Arginine 49 on an iron regulator: a step-by-step tutorial in binder design

Arg49 of the target is the residue to watch. It is a long, positively charged side chain on a helix, and four residues of the starting binder reach it at once. It belongs to the ferric uptake regulation protein from Clostridia, a member of a family of metal-dependent gene regulators; the sequence shown may be one domain of it.

Target sequence: MQTRGQKLTKQRLAIIRVLNESELPLTAEEIFLRVKEGNENTSLATVYRNLKNLVSAGLVVKSGLLDDKVQYRLQSAPHSHNLVCLGCHKVIQLSQCPLDCLTETIGQKEGFTVTEHRMELYGYCTDCGKKTAES

The binder is a 71-residue minibinder.

Starting design: SLSDEEWDEIDELLMEAFREISRKIRREGRISRRQVRRIVWRIFARMPLSDEVVDDHVEVAMDFARDLLNQ

Structure prediction before any mutation:
Amino acid sequence: MQTRGQKLTKQRLAIIRVLNESELPLTAEEIFLRVKEGNENTSLATVYRNLKNLVSAGLVVKSGLLDDKVQYRLQSAPHSHNLVCLGCHKVIQLSQCPLDCLTETIGQKEGFTVTEHRMELYGYCTDCGKKTAES
Amino acid sequence: SLSDEEWDEIDELLMEAFREISRKIRREGRISRRQVRRIVWRIFARMPLSDEVVDDHVEVAMDFARDLLNQ
Repeated sequence: MQTRGQKLTKQRLAIIRVLNESELPLTAEEIFLRVKEGNENTSLATVYRNLKNLVSAGLVVKSGLLDDKVQYRLQSAPHSHNLVCLGCHKVIQLSQCPLDCLTETIGQKEGFTVTEHRMELYGYCTDCGKKTAES
Repeated sequence: SLSDEEWDEIDELLMEAFREISRKIRREGRISRRQVRRIVWRIFARMPLSDEVVDDHVEVAMDFARDLLNQ
């Protein structure tokens, strides 16, 4: 017999899996439809409630900048700083944050407290840059 | 803390609130936070829930209402 606590855990895990499989933020309705496709018995209300809990827990973030619709994505690790090669697709994680001083300066200038940021830069590593220049 | 059965009941009440919010938006083209709160509080009165729990679900219903208005 499945307990109610295991059911709630399954619902949150299903939402997390859907968001993890998506490279793009999703609306609550998109999440709901994808959870249902994964054979989880759910409702739109259940999805909205669990999304609120996941946002409050810091596991999911709202991203409502496109078309005024609220979209959700998994929270990246705090201070994620990545270089992504477009040629070979390797990812280089920076061990030090290059933006901490800048964000503090901007926050002071704008009267704003910056609590987190993320950075991802796209380009070519040295090997792929040589290949691009030779073509 | 609430049992798994109580959370399932909350989800059923919340769906009822969503349906009422949807009907009001379709009929009137808008809804206010006060109206959403009134709907949720009336429906959730069927359970012995703390004010904090009910108000948390007003915020969930506001998220739904905003998404619906942007369609």

Everything here is computed, not measured: the poses are modelled, and each change in binding is a structure predictor's judgement of that variant's interface. Whether any of these designs really binds is unknown.

In the starting model, two binder helices hold the target. On helix 1, Trp7 lies against target Arg49, Asp11 forms a salt bridge with Arg49 and a hydrogen bond to Thr46, and Leu14, Met15 and Phe18 cover a greasy patch around Leu44 and Ala45. On helix 3, His57 and Val60 also reach Arg49, Asp63 pairs with Lys62, Phe64 sits on Leu44 and Tyr48, Asp67 hydrogen-bonds to Tyr48, and Asn70 hydrogen-bonds to the backbone of Asp68.

Each step mutates the template, meaning the best design so far. Try to answer each question before reading on.

1. Would tryptophan 7 to tyrosine, serine 32 to threonine and aspartate 51 to glutamate, made together in the starting design, be considered an affinity-maturing change? Prediction: No, it erodes affinity, and by a large margin; the template stays. Trp7 had rested on target Arg49, while binder residues 32 and 51 had no steady contact. The variant has no reliable placement on the target, so its contacts cannot be read. All three mutations are mild, and nothing here shows which one matters.

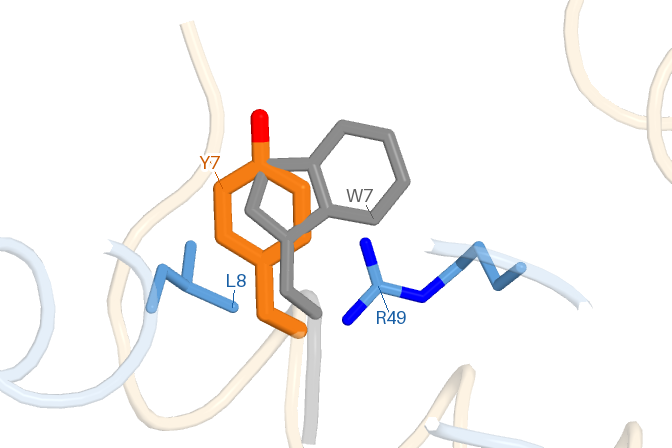
Binder tryptophan 7 to tyrosine, laid onto the earlier pose, near target Leu8 and Arg49; the old side chain is gray, the new one orange and the target's residues blue. Throughout, dashed lines are the polar contacts of just the one model drawn; the text goes by what most predictions agree on, which may be fewer bonds.

2. Any binding penalty from aspartate 4 to proline, aspartate 11 to glutamate and leucine 14 to methionine? Prediction: Yes, a large penalty; the starting design remains the template. Asp11 had bonded to target Thr46 and Arg49, and Leu14 had packed on Ala45; now the model cannot dock the binder with confidence. Glutamate keeps the negative charge but is longer, so it may not fit where aspartate did. That is only an inference, since three mutations arrive together.

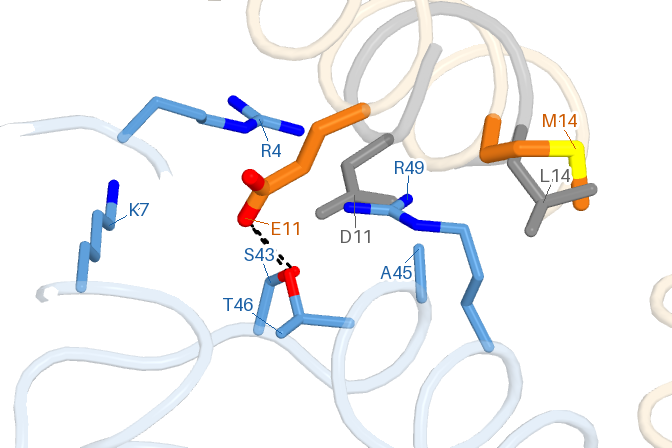
Binder aspartate 11 to glutamate and leucine 14 to methionine, near target Arg4, Lys7, Ser43, Ala45, Thr46 and Arg49.

3. Is binding to the target diminished in the variant with isoleucine 10 to lysine, valine 60 to alanine and glutamine 71 to leucine? Prediction: Yes, greatly diminished; the template is unchanged. Val60 had nestled among target Tyr48, Arg49 and Lys52, while Ile10 and Gln71 made only slight contact with Arg49 and Glu29. The new pose is too uncertain to interpret. Alanine's smaller side chain probably covers less of the target at position 60, though the three effects cannot be separated.

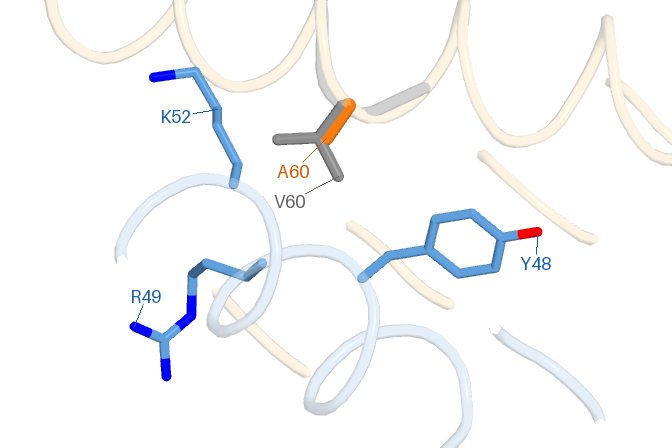
Binder valine 60 to alanine, laid onto the earlier pose, near target Tyr48, Arg49 and Lys52.

4. If tryptophan 7 to aspartate and phenylalanine 18 to leucine were made, would you call the result a stronger or weaker binder? Prediction: Weaker, by a wide margin; the template stays. Trp7 had covered target Arg49, and Phe18 had covered Leu44, Ala45 and Tyr48. Neither replacement can be placed with confidence. Both mutations remove an aromatic ring, which likely costs contact area, but the pair does not say which loss weighs more.

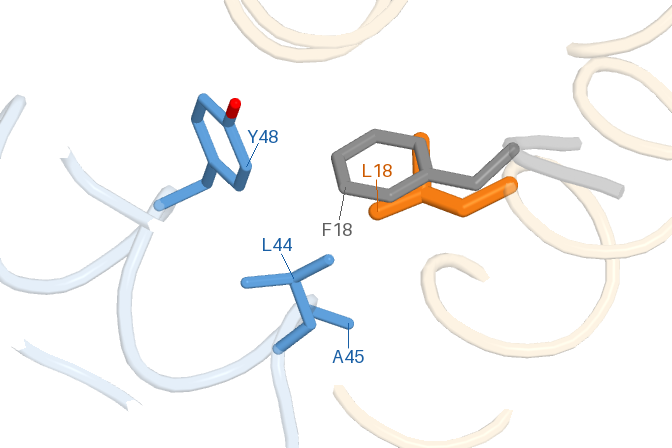
Binder phenylalanine 18 to leucine, near target Leu44, Ala45 and Tyr48.

5. Would aspartate 8 to threonine with aspartate 11 to arginine be considered an affinity-maturing change? Prediction: No, it erodes affinity severely; the starting design is still the template. Asp8 had no steady partner, but Asp11 had its salt bridge with target Arg49 and its hydrogen bond to Thr46. The variant yields no trustworthy pose. Arginine at position 11 would set positive charge against positive charge, a likely reason for the drop, with the effect of threonine 8 unresolved.

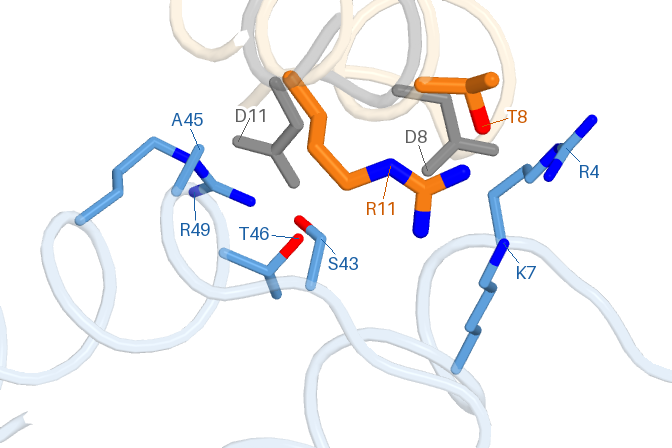
Binder aspartate 8 to threonine and aspartate 11 to arginine, laid onto the earlier pose, near target Arg4, Lys7, Ser43, Ala45, Thr46 and Arg49.

6. Any binding penalty from aspartate 4 to serine and glutamate 5 to tyrosine? Prediction: Yes, a plain penalty; the template does not move. Neither binder residue had a steady contact before, and the model is unsure where the variant sits. The contacts therefore do not explain the result. One possibility is charge: the mutations remove two negative side chains from the start of helix 1, in the neighborhood of the target's positive Arg4.

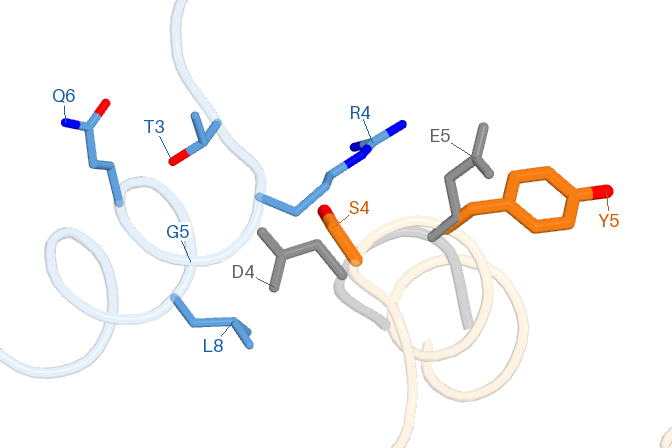
Binder aspartate 4 to serine and glutamate 5 to tyrosine, laid onto the earlier pose, near target Thr3, Arg4, Gly5, Gln6 and Leu8.

7. Is binding to the target diminished in the variant with leucine 14 to methionine and phenylalanine 44 to leucine? Prediction: No; it is plainly enhanced, and this variant becomes the new template. Binder Met14 touches target Ala45 more lightly than Leu14 did, and position 44, on helix 2, has no steady target contact before or after. Elsewhere, binder Glu5 gains a salt bridge with target Arg4. Opposite charges attract, so that may help, but the credit cannot be divided between the two mutations.

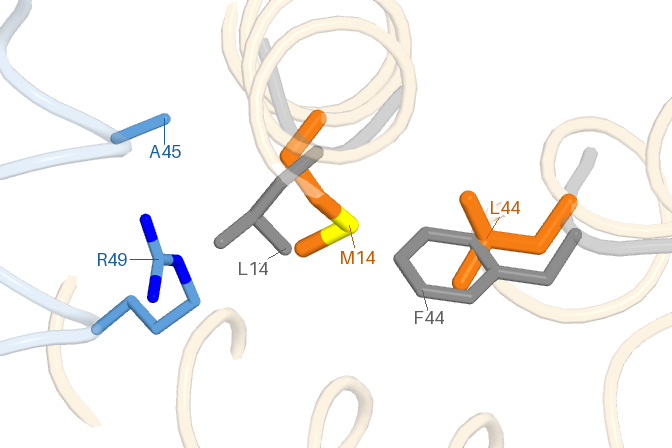
Binder leucine 14 to methionine and phenylalanine 44 to leucine, near target Ala45 and Arg49.

8. If phenylalanine 18 to leucine were made alone in this new template, would you call the result a stronger or weaker binder? Prediction: Weaker, by a large margin; the step 7 design stays the template. Phe18 covers target Leu44, Ala45 and Tyr48, and with leucine there the model loses its firm placement. Leucine is still greasy, but it is smaller and has no ring, so the patch probably needs phenylalanine's flat bulk. Here the mutation stands alone, so the drop belongs to it.

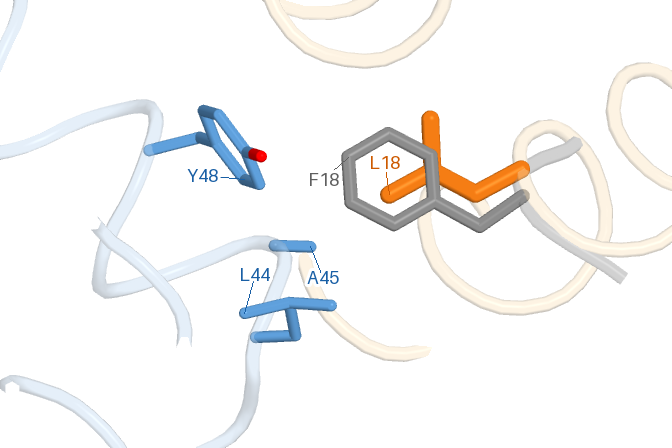
Binder phenylalanine 18 to leucine in the newer template, near target Leu44, Ala45 and Tyr48.

9. Would serine 22 to alanine, serine 50 to proline and methionine 62 to isoleucine be considered an affinity-maturing change? Prediction: No, it plainly erodes affinity; the template is kept. None of the three binder residues has a steady target contact, before or after. The interface offers no explanation, and the trio cannot be untangled. A cause inside the binder's own fold is possible, but the contacts do not show one.

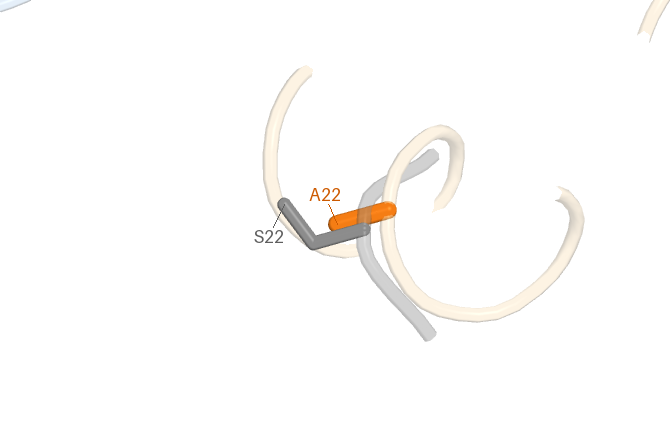
Binder serine 22 to alanine, with no target residue close enough to be drawn.

10. Any binding penalty from aspartate 67 to alanine and asparagine 70 to leucine? Prediction: Yes, a large penalty; the template holds. Near the end of helix 3, Asp67 had hydrogen-bonded to target Tyr48, and Asn70 to the backbone of target Asp68. The variant has no dependable pose. Neither alanine nor leucine has a side chain that can hydrogen-bond, which likely contributes, though the two losses were not tested apart.

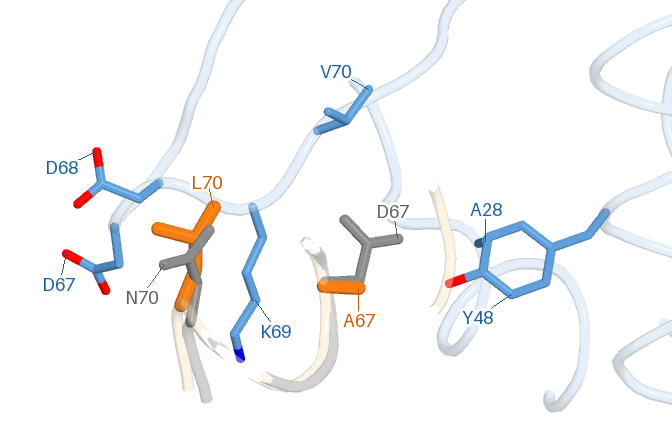
Binder aspartate 67 to alanine and asparagine 70 to leucine, laid onto the earlier pose, near target Ala28, Tyr48, Asp67, Asp68, Lys69 and Val70.

11. Is binding to the target diminished in the variant with aspartate 56 to isoleucine and phenylalanine 64 to arginine? Prediction: Yes, very much diminished; the step 7 design remains the template. Asp56 had only grazed target Lys52, but Phe64 had packed against Leu44 and Tyr48. The model no longer finds a clear docking. Putting a charged arginine where a greasy ring met leucine is a poor match in polarity, and that is the likelier trouble, though isoleucine 56 may share the blame.

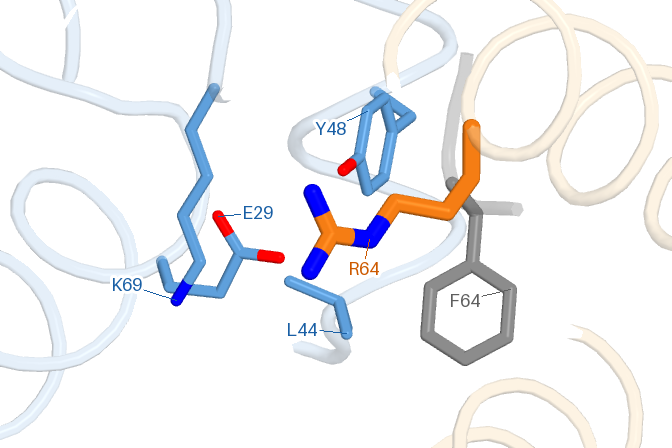
Binder phenylalanine 64 to arginine, near target Glu29, Leu44, Tyr48 and Lys69.

12. If tryptophan 7 to tyrosine were made on its own, would you call the result a stronger or weaker binder? Prediction: Stronger, plainly so, and it becomes the new template. Tyr7 still packs on target Arg49, as Trp7 did, while the salt bridge between binder Glu5 and target Arg4 disappears. The contacts thus show no obvious gain. What they do suggest is that a smaller aromatic ring is enough to cover Arg49. In step 1 the same mutation came with two others, in a different template.

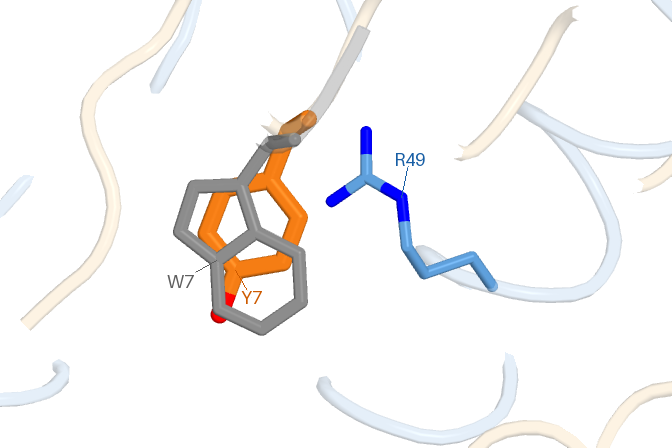
Binder tryptophan 7 to tyrosine, near target Arg49.

13. Would glutamate 12 to alanine, arginine 19 to aspartate and glutamate 28 to aspartate be considered an affinity-maturing change? Prediction: Yes, it plainly matures affinity, and the variant becomes the new template. All three residues lie on helix 1 without steady target contacts, before or after. The one listed change is a loss, as binder Gln71 no longer packs on target Lys69. The interface does not account for the gain, and no single mutation can claim it.

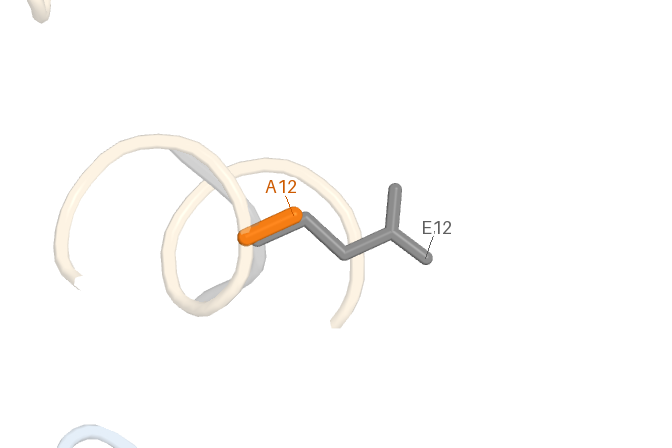
Binder glutamate 12 to alanine, with no target residue close enough to be drawn.

14. Any binding penalty from leucine 2 to valine, tyrosine 7 to tryptophan and aspartate 67 to serine? Prediction: Yes, a plain penalty; the step 13 design stays the template. Trp7 still packs on target Arg49. Asp67, however, had bonded to Tyr48 and to the backbone of Val70 and had packed on Lys69; Ser67 hydrogen-bonds to target Glu29 instead. Binder His57 also loses Arg49. Serine lacks the negative charge that suits Lys69, a plausible part of the cost, but the three mutations remain entangled.

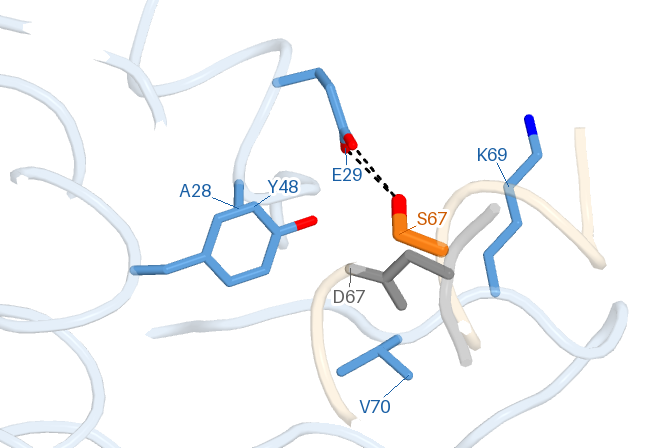
Binder aspartate 67 to serine, near target Ala28, Glu29, Tyr48, Lys69 and Val70.

15. Is binding to the target diminished in the variant with histidine 57 to tyrosine and arginine 66 to isoleucine? Prediction: No, it is undiminished, but not improved either, so the template stays. Tyr57 packs on target Arg49 just as His57 did, and position 66 has no steady contact either way. Binder Gln71 regains its contact with Lys69, without visible benefit. Both histidine and tyrosine offer a flat ring to Arg49, which may be why the swap is tolerated.

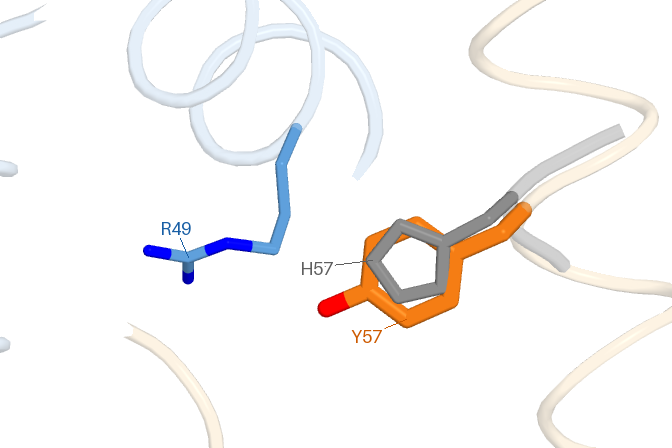
Binder histidine 57 to tyrosine, near target Arg49.

16. If aspartate 11 to alanine and methionine 14 to leucine were made, would you call the result a stronger or weaker binder? Prediction: Weaker, by a large margin; the template is unchanged. Asp11 had held target Arg49 by a salt bridge and Thr46 by a hydrogen bond, whereas Met14 had only brushed Ala45. The new pose cannot be trusted. Alanine carries no charge to pair with Arg49, the likelier cause, although the return to leucine 14 is not ruled out.

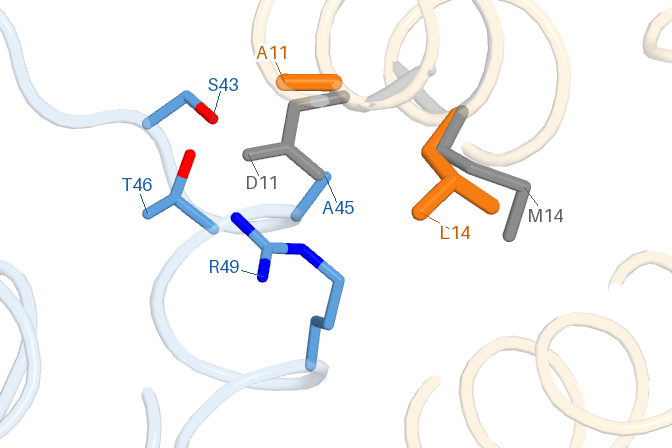
Binder aspartate 11 to alanine and methionine 14 to leucine, laid onto the earlier pose, near target Ser43, Ala45, Thr46 and Arg49.

17. Would aspartate 55 to leucine be considered an affinity-maturing change? Prediction: No, affinity stays flat, and the template is kept. Position 55 is on helix 3 but has no steady target contact with either side chain. Exchanging a charged residue for a greasy one is a big chemical change, yet away from the contacts it appears to matter little here.

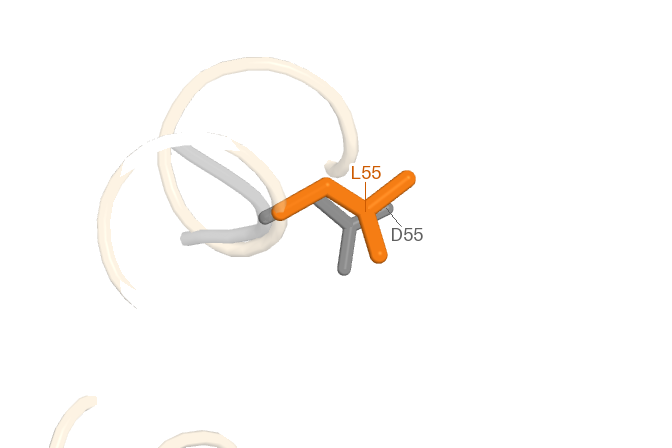
Binder aspartate 55 to leucine, with no target residue close enough to be drawn.

18. Any binding penalty from aspartate 51 to glutamate and histidine 57 to tyrosine? Prediction: None, and no bonus either; the step 13 design is still the template. Tyr57 packs on target Arg49 and now hydrogen-bonds to it, and binder Gln71 again touches Lys69. Position 51 stays out of contact. The extra bond brings no predicted gain, a reminder that a longer list of contacts need not mean a better binder.

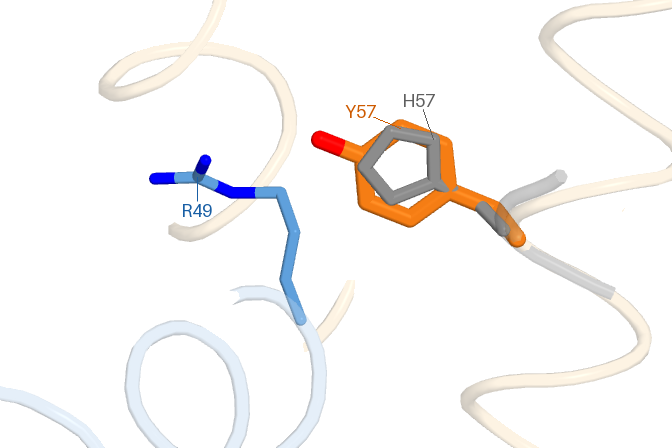
Binder histidine 57 to tyrosine, made alongside aspartate 51 to glutamate, near target Arg49.

19. Is binding to the target diminished in the variant with aspartate 56 to tyrosine and phenylalanine 64 to aspartate? Prediction: Yes, greatly diminished; the template stands. Phe64 had packed on target Leu44 and Tyr48, and Asp56 had made slight contact with Lys52. No confident docking survives. Aspartate is small and charged, so it likely cannot replace a greasy ring against Leu44, though tyrosine 56 changed at the same time.

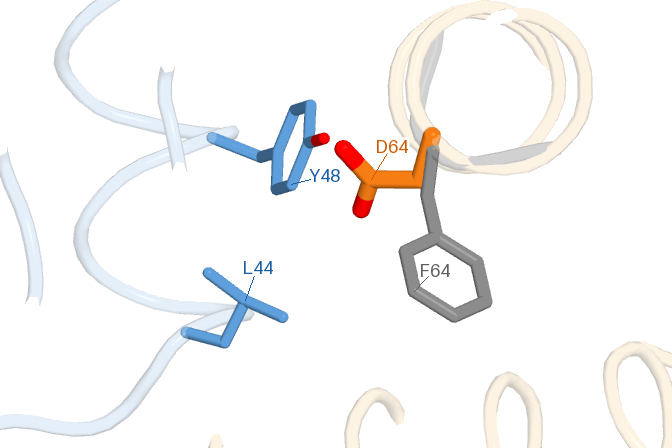
Binder phenylalanine 64 to aspartate, laid onto the earlier pose, near target Leu44 and Tyr48.

The overall best is the step 13 design, predicted to be far better than the start. It carries Tyr7, Ala12, Met14, Asp19, Asp28 and Leu44.

Final design: SLSDEEYDEIDALMMEAFDEISRKIRRDGRISRRQVRRIVWRILARMPLSDEVVDDHVEVAMDFARDLLNQ

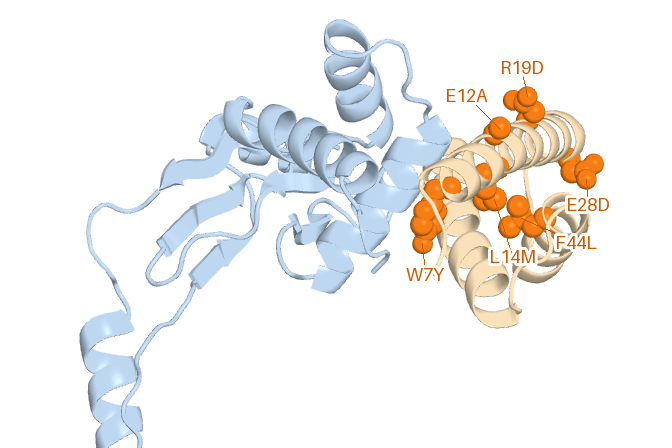
The whole final complex, with the target pale blue, the binder pale orange and the side chains that differ from the start shown as orange spheres.

What does this target want from a binder? The predictions favor two helices that combine greasy rings with well-placed negative charge. The clearest lesson is phenylalanine at binder position 18, over target Leu44, Ala45 and Tyr48: leucine alone is enough to spoil it. Phenylalanine 64 looks similar, since arginine and aspartate both fail there, each time alongside a change at 56. Valine 60 seems worth keeping, on the evidence of one mixed step.

Around target Arg49, the predictions favor an aromatic residue at position 7, with tyrosine better than tryptophan when tested alone, and either histidine or tyrosine at 57. Aspartate 11 looks hard to replace: glutamate, arginine and alanine all come out far worse, though always in company. Aspartate 67 and asparagine 70 suit the polar stretch from Tyr48 to Val70, with the same caution. In the final model, binder Asp8 also pairs with target Lys7, and Asp63 with Lys62, so negative charge is sensible there, though position 63 was never varied.

Avoid shrinking the rings, placing charge on the Leu44 patch, or putting positive charge opposite Arg49. Away from the interface, expect surprises: some mutations there accompany gains, some losses and some no change, and the contacts do not say why.